A small protein surface that sets nonpolar side chains among charged ones poses two problems for an antibody: it must cover the nonpolar part closely, and it must avoid burying charges without partners. The target here was a DEAD/DEAH box helicase from Actinomycetes, possibly a single domain of it, and the binder was an antibody Fv.

Target sequence: MVLAAADPANAYGAALPWPEPPEGAGHKPGRKAGSLVVLVDGDLTLYMERGGKTLLAWPTDPEDPSLRAAAEALANAARAGALGTVTVERTNGVSALTSPLGRALESAGFNATPRGLRLRA

Starting design: VH: QVQLQQSGPELVRPGVSVKISCKGSGYTFTEYLVHWVKQSHAKSLEWIGVFDPKDDETNYNQKFKGRATMTVDKSSSTAYMELARLTSEDSAIYYCARVPPGLSSKKRDEYWGQGTSVTVSS VL: DIVLTQSPASLAVSLGQRATISCRASESIVRRGIQQLNWFQQKPGQPPKLLISAASNLESGVPARFIGSGSGTDFSLNIHPVEEDDTAMYFCQQNFEYPLTFGGGTKLEIK

In silico complex, binder last:
Amino acid sequence: MVLAAADPANAYGAALPWPEPPEGAGHKPGRKAGSLVVLVDGDLTLYMERGGKTLLAWPTDPEDPSLRAAAEALANAARAGALGTVTVERTNGVSALTSPLGRALESAGFNATPRGLRLRA
Amino acid sequence: QVQLQQSGPELVRPGVSVKISCKGSGYTFTEYLVHWVKQSHAKSLEWIGVFDPKDDETNYNQKFKGRATMTVDKSSSTAYMELARLTSEDSAIYYCARVPPGLSSKKRDEYWGQGTSVTVSS
Amino acid sequence: DIVLTQSPASLAVSLGQRATISCRASESIVRRGIQQLNWFQQKPGQPPKLLISAASNLESGVPARFIGSGSGTDFSLNIHPVEEDDTAMYFCQQNFEYPLTFGGGTKLEIK
């Protein structure tokens, strides 16, 4: 489920604390305008900053079913036009182009561009 | 049929800028990446950066970031690379290249321009 | 940055013999089973020309006597039999990550 980070249906940063940011991420999640969360079975799985350039992911195994489901949900939202034009440049503080986490995005249909991973129309 | 025609040789003084053009023909300009490469007298090749004309996305080699500026004019199918604050170490041949998008391709179908000689003289 | 180390820096080979050029990457350059190493030939006065992509894939119009091989960090280009037209500089190049990087080059001469 893809929600705005500030959506009332998202309990994280309101009724629930944000989970600890992934190691090396260099930024923290928040209920900011333009930021998104992806919940899988109610669990915070992905957090995307406004602009779509940076992605936090709590599962670190690229074969984790929750990570794959979240990547697919994000891809479906992008295909539906719900996200506008975004290129994911960094995942957990490292380049999306070479990270294991970026592999999940590629498997969901994101493709390499000079800056990062983008879903092509 | 695919051709990349670069602008002619440049002779410039230290401290000025040079802007090199690369006109593409025989293909859909916005569907391919443009790379820029420097070749010094010692034959060494250095990648300057890449420009995606479809989205105006760029990636610069940090060695050239802040001095090199890549742009395109889609209406004329022409890419440009401007290099600022030239020194004698910038004397080189500069190439543009057309490359398919992506980093995981078994076949690249890569085409290069003829090169532009830049000489920085004191 | 990924450093590519080519050897030898120059090589003189008799007509019809085998030329072997090696390229070693400072770290593995494999993505989804595809070796992200390319070989270029540059004849005097010409731009570089792509010969081989993905370590072993011959580009269109390239003779089968050019054979690329290797995986992970260790790659080679073999030319057999060497012909006079093969006098050139040869470069390896990785496209695994930005910045893209090249080997230092190998000059091939025919004795």
């Amino acid at each position: 489920m893809v929600l705005a980070a500030a959506d009332p249906a998202n309990a994280y940063g309101a009724a629930l604390p944000w989970p600890e940011p992934p190691e090396g991420a260099g930024h923290k999640p928040g209920r900011k305008a333009g930021s998104l969360v992806v919940l899988v079975d109610g669990d915070l799985t992905l957090y995307m900053e406004r602009g779509g350039k940076t992605l936090l992911a709590w599962p670190t195994d690229p074969e984790d079913p929750s990570l794959r489901a979240a990547a697919e949900a994000l891809a479906n939202a992008a295909r539906a036009g719900a996200l506008g034009t975004v290129t994911v440049e960094r995942t957990n503080g490292v380049s999306a182009l070479t990270s294991p986490l970026g592999r999940a995005l590629e498997s969901a249909g994101f493709n390499a561009t000079p800056r990062g991973l983008r879903l092509r129309a | 049929q695919v051709q990349l025609q670069q602008s002619g040789p440049e002779l410039v003084r230290p401290g000025v800028s040079v802007k090199i053009s690369c006109k593409g023909s025989g293909y859909t300009f916005t569907e391919y990446l443009v790379h820029w490469v420097k070749q010094s007298h010692a034959k060494s090749l250095e990648w300057i950066g890449v420009f995606d004309p479809k989205d105006d996305e760029t990636n610069y080699n940090q060695k050239f970031k802040g001095r090199a500026t890549m742009t395109v004019d889609k209406s004329s199918s022409t890419a440009y690379m401007e290099l600022a604050r030239l020194t004698s170490e910038d004397s080189a041949i500069y190439y543009c290249a057309r490359v398919p998008p992506g980093l995981s391709s078994k076949k690249r179908d890569e085409y290069w321009g003829q090169g532009t000689s830049v000489t920085v003289s004191s | 940055d990924i450093v590519l180390t080519q050897s030898p820096a120059s090589l003189a080979v008799s007509l019809g013999q085998r030329a072997t050029i090696s390229c070693r990457a400072s770290e593995s350059i494999v993505r989804r089973g595809i070796q992200q190493l390319n070989w270029f030939q540059q004849k005097p006065g010409q731009p570089p020309k792509l010969l081989i992509s993905a370590a072993s894939n011959l580009e269109s119009g390239v003779p089968a006597r050019f054979i690329g091989s290797g995986s992970g960090t260790d790659f080679s280009l073999n030319i057999h039999p060497v012909e006079e037209d093969d006098t050139a500089m040869y470069f390896c190049q990785q496209n695994f990550e930005y910045p893209l990087t090249f080997g230092g080059g190998t000059k091939l001469e025919i004795k």

At the site, a helical stretch bearing Leu97, Thr98, Arg103 and Glu106 lay beside a strand-and-loop segment bearing Pro114, Arg115, Arg118 and Arg120. Numbering is sequential along each chain, without an antibody scheme, and residues not marked heavy-chain or light-chain are the target's. All structures and outcomes were computed, with each verdict resting on a predicted interface and none on an experiment.

The first step combined heavy-chain Thr58Asp + light-chain Tyr98Phe. The threonine only grazed target Pro114 and Arg115, whereas the tyrosine, in CDR-L3, lay against Leu97 and Pro114. The variant ranked lower than the starting design, which was kept. No reliable pose emerged, so the cost could not be traced to either the added charge or the lost hydroxyl.

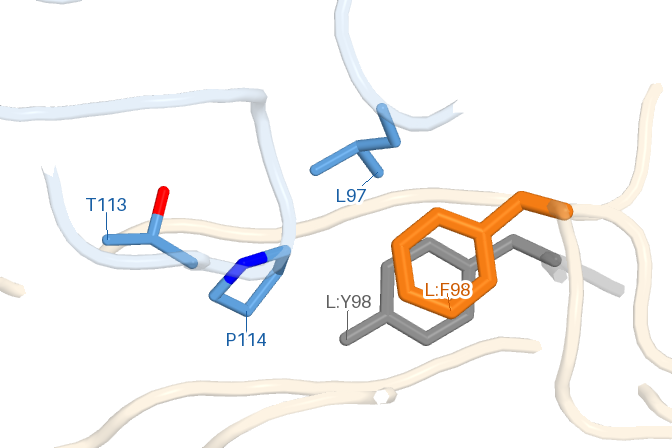
Light-chain Tyr98Phe is shown with target Leu97, Thr113 and Pro114, with the old side chain gray, the new one orange and the target's residues blue. Only one of the repeated predictions is pictured each time, with dashes for its possible hydrogen bonds; only those that persist from model to model count as bonds in the text.

Step 2 was heavy-chain Glu57Asp, in CDR-H2. The glutamate hydrogen-bonded to target Thr87, Thr113 and the Arg115 backbone, rested on Pro114 and Arg115, and formed a salt bridge with Arg118. Predicted affinity rose, and the mutation was carried forward. The aspartate gave up the hydrogen bonds but kept the packing and paired with both Arg115 and Arg118. Being one methylene shorter, it probably held its charge in a better position and with less flexibility.

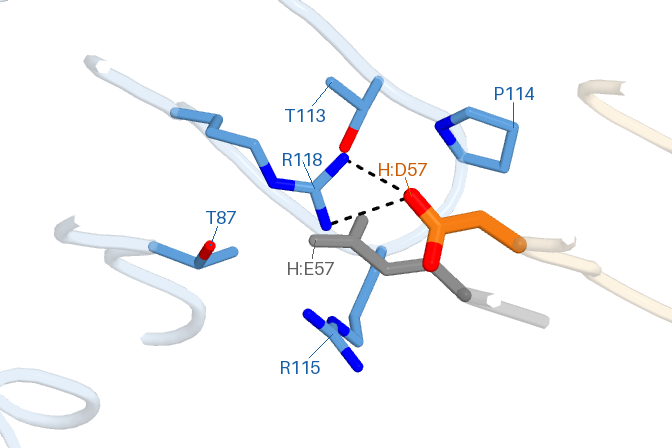
Heavy-chain Glu57Asp is shown with target Thr87, Thr113, Pro114, Arg115 and Arg118.

Step 3 introduced light-chain Arg32Asp + Tyr98Ile. The CDR-L1 arginine lay along target Arg103 and Glu106, and the tyrosine still spanned Leu97 and Pro114. Predicted binding was much weaker than for the best design so far, and both mutations were dropped. The complex could not be modelled with confidence. An aspartate near Glu106 might be repelled, and isoleucine lacks the reach of an aromatic ring, but these effects were not separated.

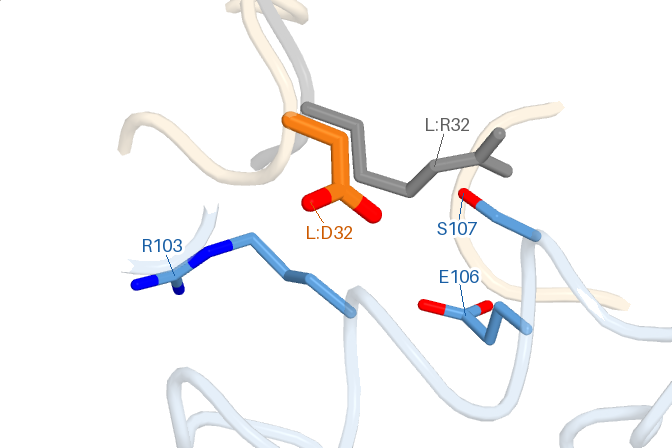
Light-chain Arg32Asp, overlaid on the earlier design's pose, is shown with target Arg103, Glu106 and Ser107.

Heavy-chain Asp55Tyr + Leu103Gln made up step 4. The aspartate formed salt bridges with target Arg118 and Arg120, and the CDR-H3 leucine touched Leu97. This pair ranked far lower and was discarded, again without a dependable pose. Removing the counter-charge for two arginines was a plausible cause, although the glutamine may have contributed.

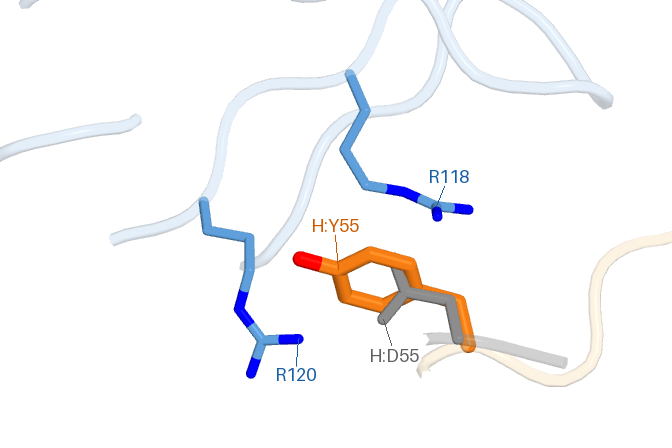
Heavy-chain Asp55Tyr is shown with target Arg118 and Arg120.

In step 5, the mutations were heavy-chain Leu33Trp + light-chain Arg31Leu. The CDR-H1 leucine contacted only target Pro114, while the CDR-L1 arginine paired with Glu106 and hydrogen-bonded to the Leu97 backbone. Predicted binding was stronger, making this the best design so far. The binder shifted, with the tryptophan covering Ala112, Thr113 and Pro114 and the new leucine settling on Thr98, Ser99 and Pro100. Light-chain Arg32 left Glu106. Broader packing seemed to outweigh the lost polar contacts, though neither mutation could be credited alone.

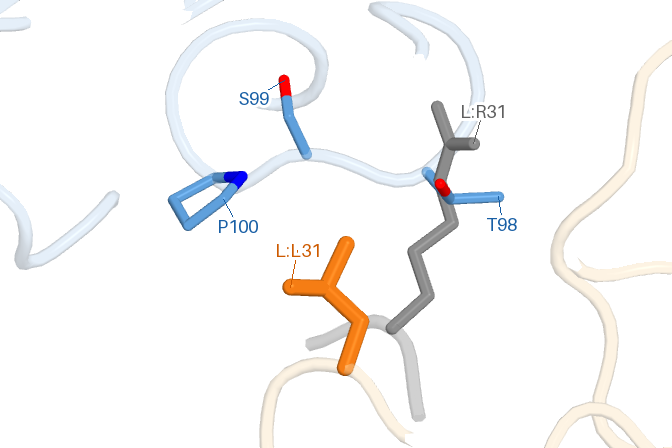
Light-chain Arg31Leu is shown with target Thr98, Ser99 and Pro100, with the old binder overlaid on the new pose.

Step 6 applied heavy-chain Trp33Leu + Asp57Glu, restoring two starting residues. The tryptophan lay across target Ala112 to Pro114, and the aspartate touched Pro114 and paired with Arg118. Predicted affinity fell sharply, so the reversions were rejected. No trustworthy pose was found. Because this variant differed from the start only by light-chain Arg31Leu, that leucine apparently could not sustain the gains without one or both heavy-chain mutations.

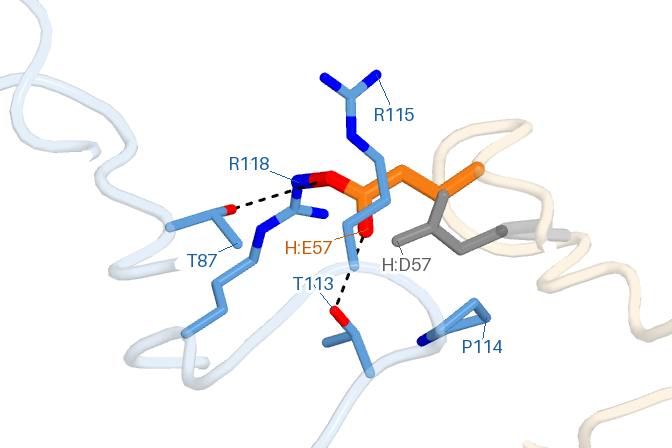
Heavy-chain Asp57Glu is shown with target Thr87, Thr113, Pro114, Arg115 and Arg118.

Step 7 paired heavy-chain Val50Thr + light-chain Arg32His. The CDR-H2 valine sat against target Pro114, and the arginine now lay on Pro62 and Pro100. The variant ranked lower and was not kept. In a shifted pose, the histidine hydrogen-bonded to Arg103 and the Leu97 backbone, but the threonine made no lasting contact. Among heavy-chain residues, Trp33 lost Ala112, and Asp52 left Pro114 and replaced Asp55 as the partner of Arg120, which Lys54 also approached. Looser packing around the proline and the meeting of like charges may have outweighed the new bonds.

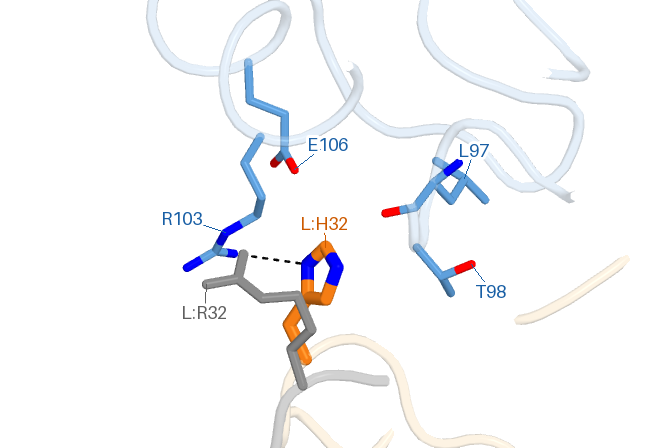
Light-chain Arg32His is shown with target Leu97, Thr98, Arg103 and Glu106, with the old binder overlaid on the new pose.

Heavy-chain Asp55Glu + light-chain Phe96Tyr followed in step 8. The aspartate at this point paired only with target Arg120, and the CDR-L3 phenylalanine just brushed Ser95 and Thr98. Together the mutations were expected to enhance affinity, and both were adopted. The glutamate reached both Arg118 and Arg120, the tyrosine rested on Thr98, and light-chain Arg32 gained contact with Arg103. The longer acid may have bridged the arginines more easily, although the tyrosine could share the credit.

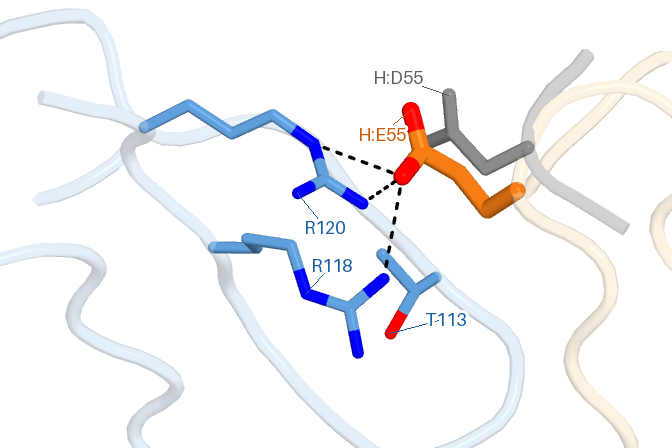
Heavy-chain Asp55Glu is shown with target Thr113, Arg118 and Arg120.

Step 9 was heavy-chain Asp52Tyr, at a CDR-H2 position that touched target Pro114. Predicted binding was weaker, and the aspartate stayed. The tyrosine contacted both Thr113 and Pro114, while heavy-chain Asp57 gained a hydrogen bond to Thr113 and light-chain Tyr98 gained one to the Pro114 backbone. These added contacts did not explain the decline; losing a negative charge near the target's arginines may have mattered more.

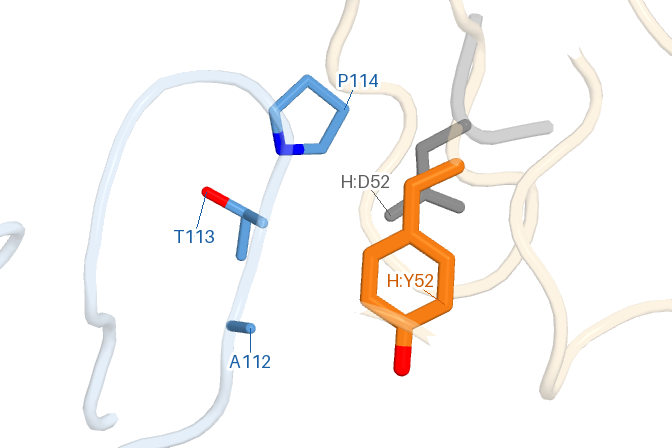
Heavy-chain Asp52Tyr is shown with target Ala112, Thr113 and Pro114.

Step 10 comprised light-chain Glu59Gln + Leu100Phe, in CDR-L2 and CDR-L3 respectively. Neither original residue had a persistent contact with the target. The variant ranked higher and became the best design so far. The new residues also stayed out of contact, and the only gain was packing of heavy-chain Glu55 against Arg118. Any benefit was presumably indirect, and the contacts left it largely unexplained.

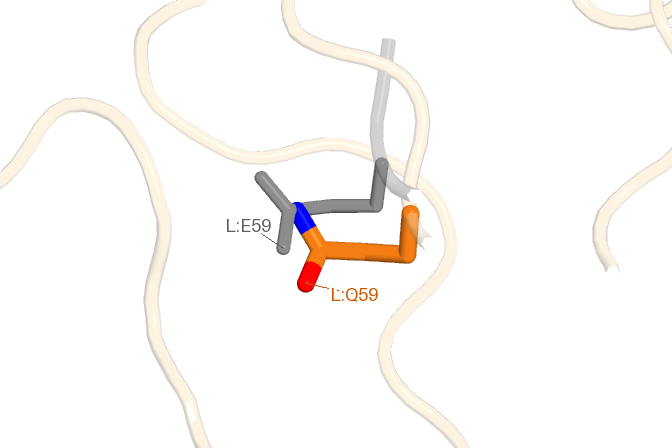
Light-chain Glu59Gln is shown, with no target residue near enough to be drawn.

In step 11, heavy-chain Glu55Ser + light-chain Leu31Phe replaced the acid that bridged target Arg118 and Arg120 and the leucine that rested on Thr98. A large fall in predicted affinity ruled the pair out. The serine only skimmed the arginines, forming no salt bridges. The phenylalanine touched Leu97 and Thr98, but neighboring light-chain Arg32 lost a hydrogen bond to the Leu97 backbone. As in step 4, the missing acid was a likely factor, and the bulkier ring may also have disturbed CDR-L1.

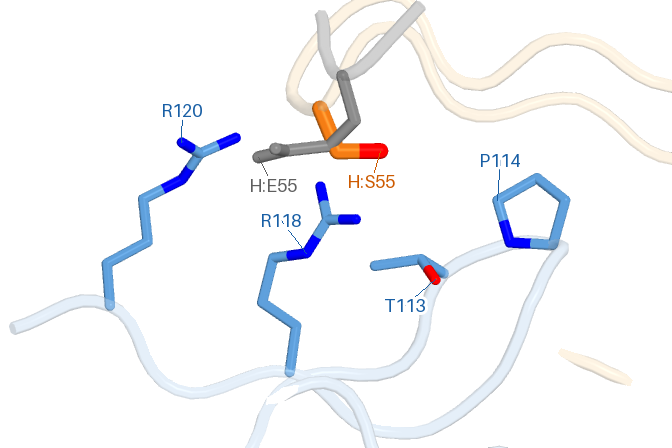
Heavy-chain Glu55Ser is shown with target Thr113, Pro114, Arg118 and Arg120.

Step 12 made heavy-chain Glu31Lys + Val34Ile, at CDR-H1 positions with no regular target contact. Predicted affinity was essentially unchanged, and the best design so far was retained. Neither replacement engaged the target, which probably explained why even a charge reversal was tolerated.

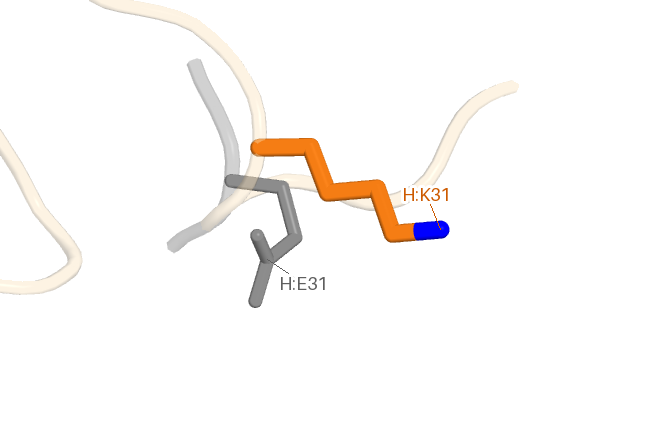
Heavy-chain Glu31Lys is shown, with no target residue within drawing range.

Step 13 joined heavy-chain Val50Ala + light-chain Leu31Phe, where the valine met target Pro114 and the leucine met Thr98. These mutations were expected to reduce affinity greatly and were set aside. The pose was too uncertain to read. Alanine may have left a gap beside the proline, but the phenylalanine, shared with step 11, was an equally possible cause.

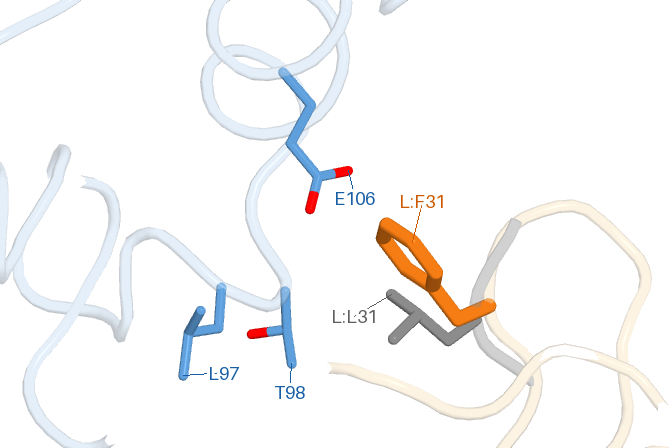
Light-chain Leu31Phe, overlaid on the earlier design's pose, is shown with target Leu97, Thr98 and Glu106.

Step 14 altered CDR-H3 with heavy-chain Gly102Tyr + Leu103Ser. The glycine made only glancing contact with target Ala112, and the leucine lay against Leu97. Predicted binding was stronger, and both mutations were kept. The tyrosine took over the contact with Leu97, the serine made no stable contact, and heavy-chain Glu55 lost its packing on Arg118 while retaining its salt bridges. An aromatic ring may have covered Leu97 better, which would also suggest that the neighboring leucine was dispensable once another side chain did its job.

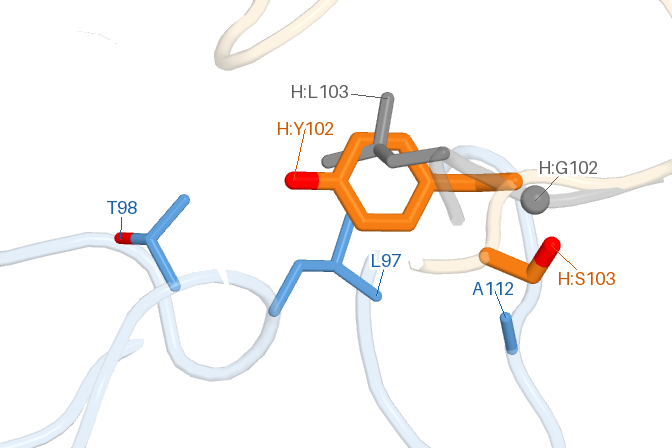
Heavy-chain Gly102Tyr + Leu103Ser is shown with target Leu97, Thr98 and Ala112.

This last variant was the best overall, ranking far higher than the start, with a confidently predicted interface. It carried heavy-chain Leu33Trp + Asp55Glu + Glu57Asp + Gly102Tyr + Leu103Ser and light-chain Arg31Leu + Glu59Gln + Phe96Tyr + Leu100Phe.

Final design: VH: QVQLQQSGPELVRPGVSVKISCKGSGYTFTEYWVHWVKQSHAKSLEWIGVFDPKEDDTNYNQKFKGRATMTVDKSSSTAYMELARLTSEDSAIYYCARVPPYSSSKKRDEYWGQGTSVTVSS VL: DIVLTQSPASLAVSLGQRATISCRASESIVLRGIQQLNWFQQKPGQPPKLLISAASNLQSGVPARFIGSGSGTDFSLNIHPVEEDDTAMYFCQQNYEYPFTFGGGTKLEIK

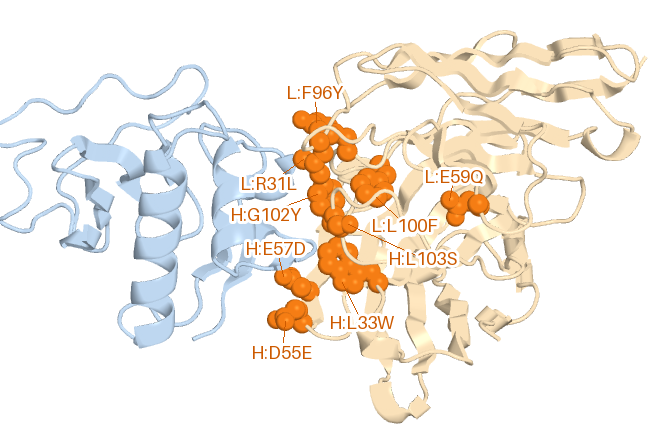
The whole final complex is shown with the target pale blue, the binder pale orange and the side chains that differ from the start as orange spheres.

Overall, the predictions favored close packing on two patches of the target. Pro114 was enclosed by heavy-chain Trp33, Val50, Asp52, Asp57 and Asn59, the last also bonding to its backbone, and by light-chain Tyr98. Leu97 and Thr98 suited aromatic and aliphatic cover from heavy-chain Tyr102 and light-chain Leu31, Tyr96 and Tyr98. The target's Arg118 and Arg120 called for acids in CDR-H2, preferably glutamate at heavy-chain 55 and aspartate at 57. Light-chain Arg32 completed the interface by pairing with Glu106 and bonding to the Leu97 and Ser99 backbones.

The predictions disfavored replacing the acids at heavy-chain 52 or 55 with neutral residues, shrinking heavy-chain Val50 or making it polar, placing phenylalanine at light-chain 31, and substituting light-chain Arg32 or Tyr98. Only Glu57Asp and Asp52Tyr in the heavy chain were tested singly, so the other preferences remained inferences from paired mutations.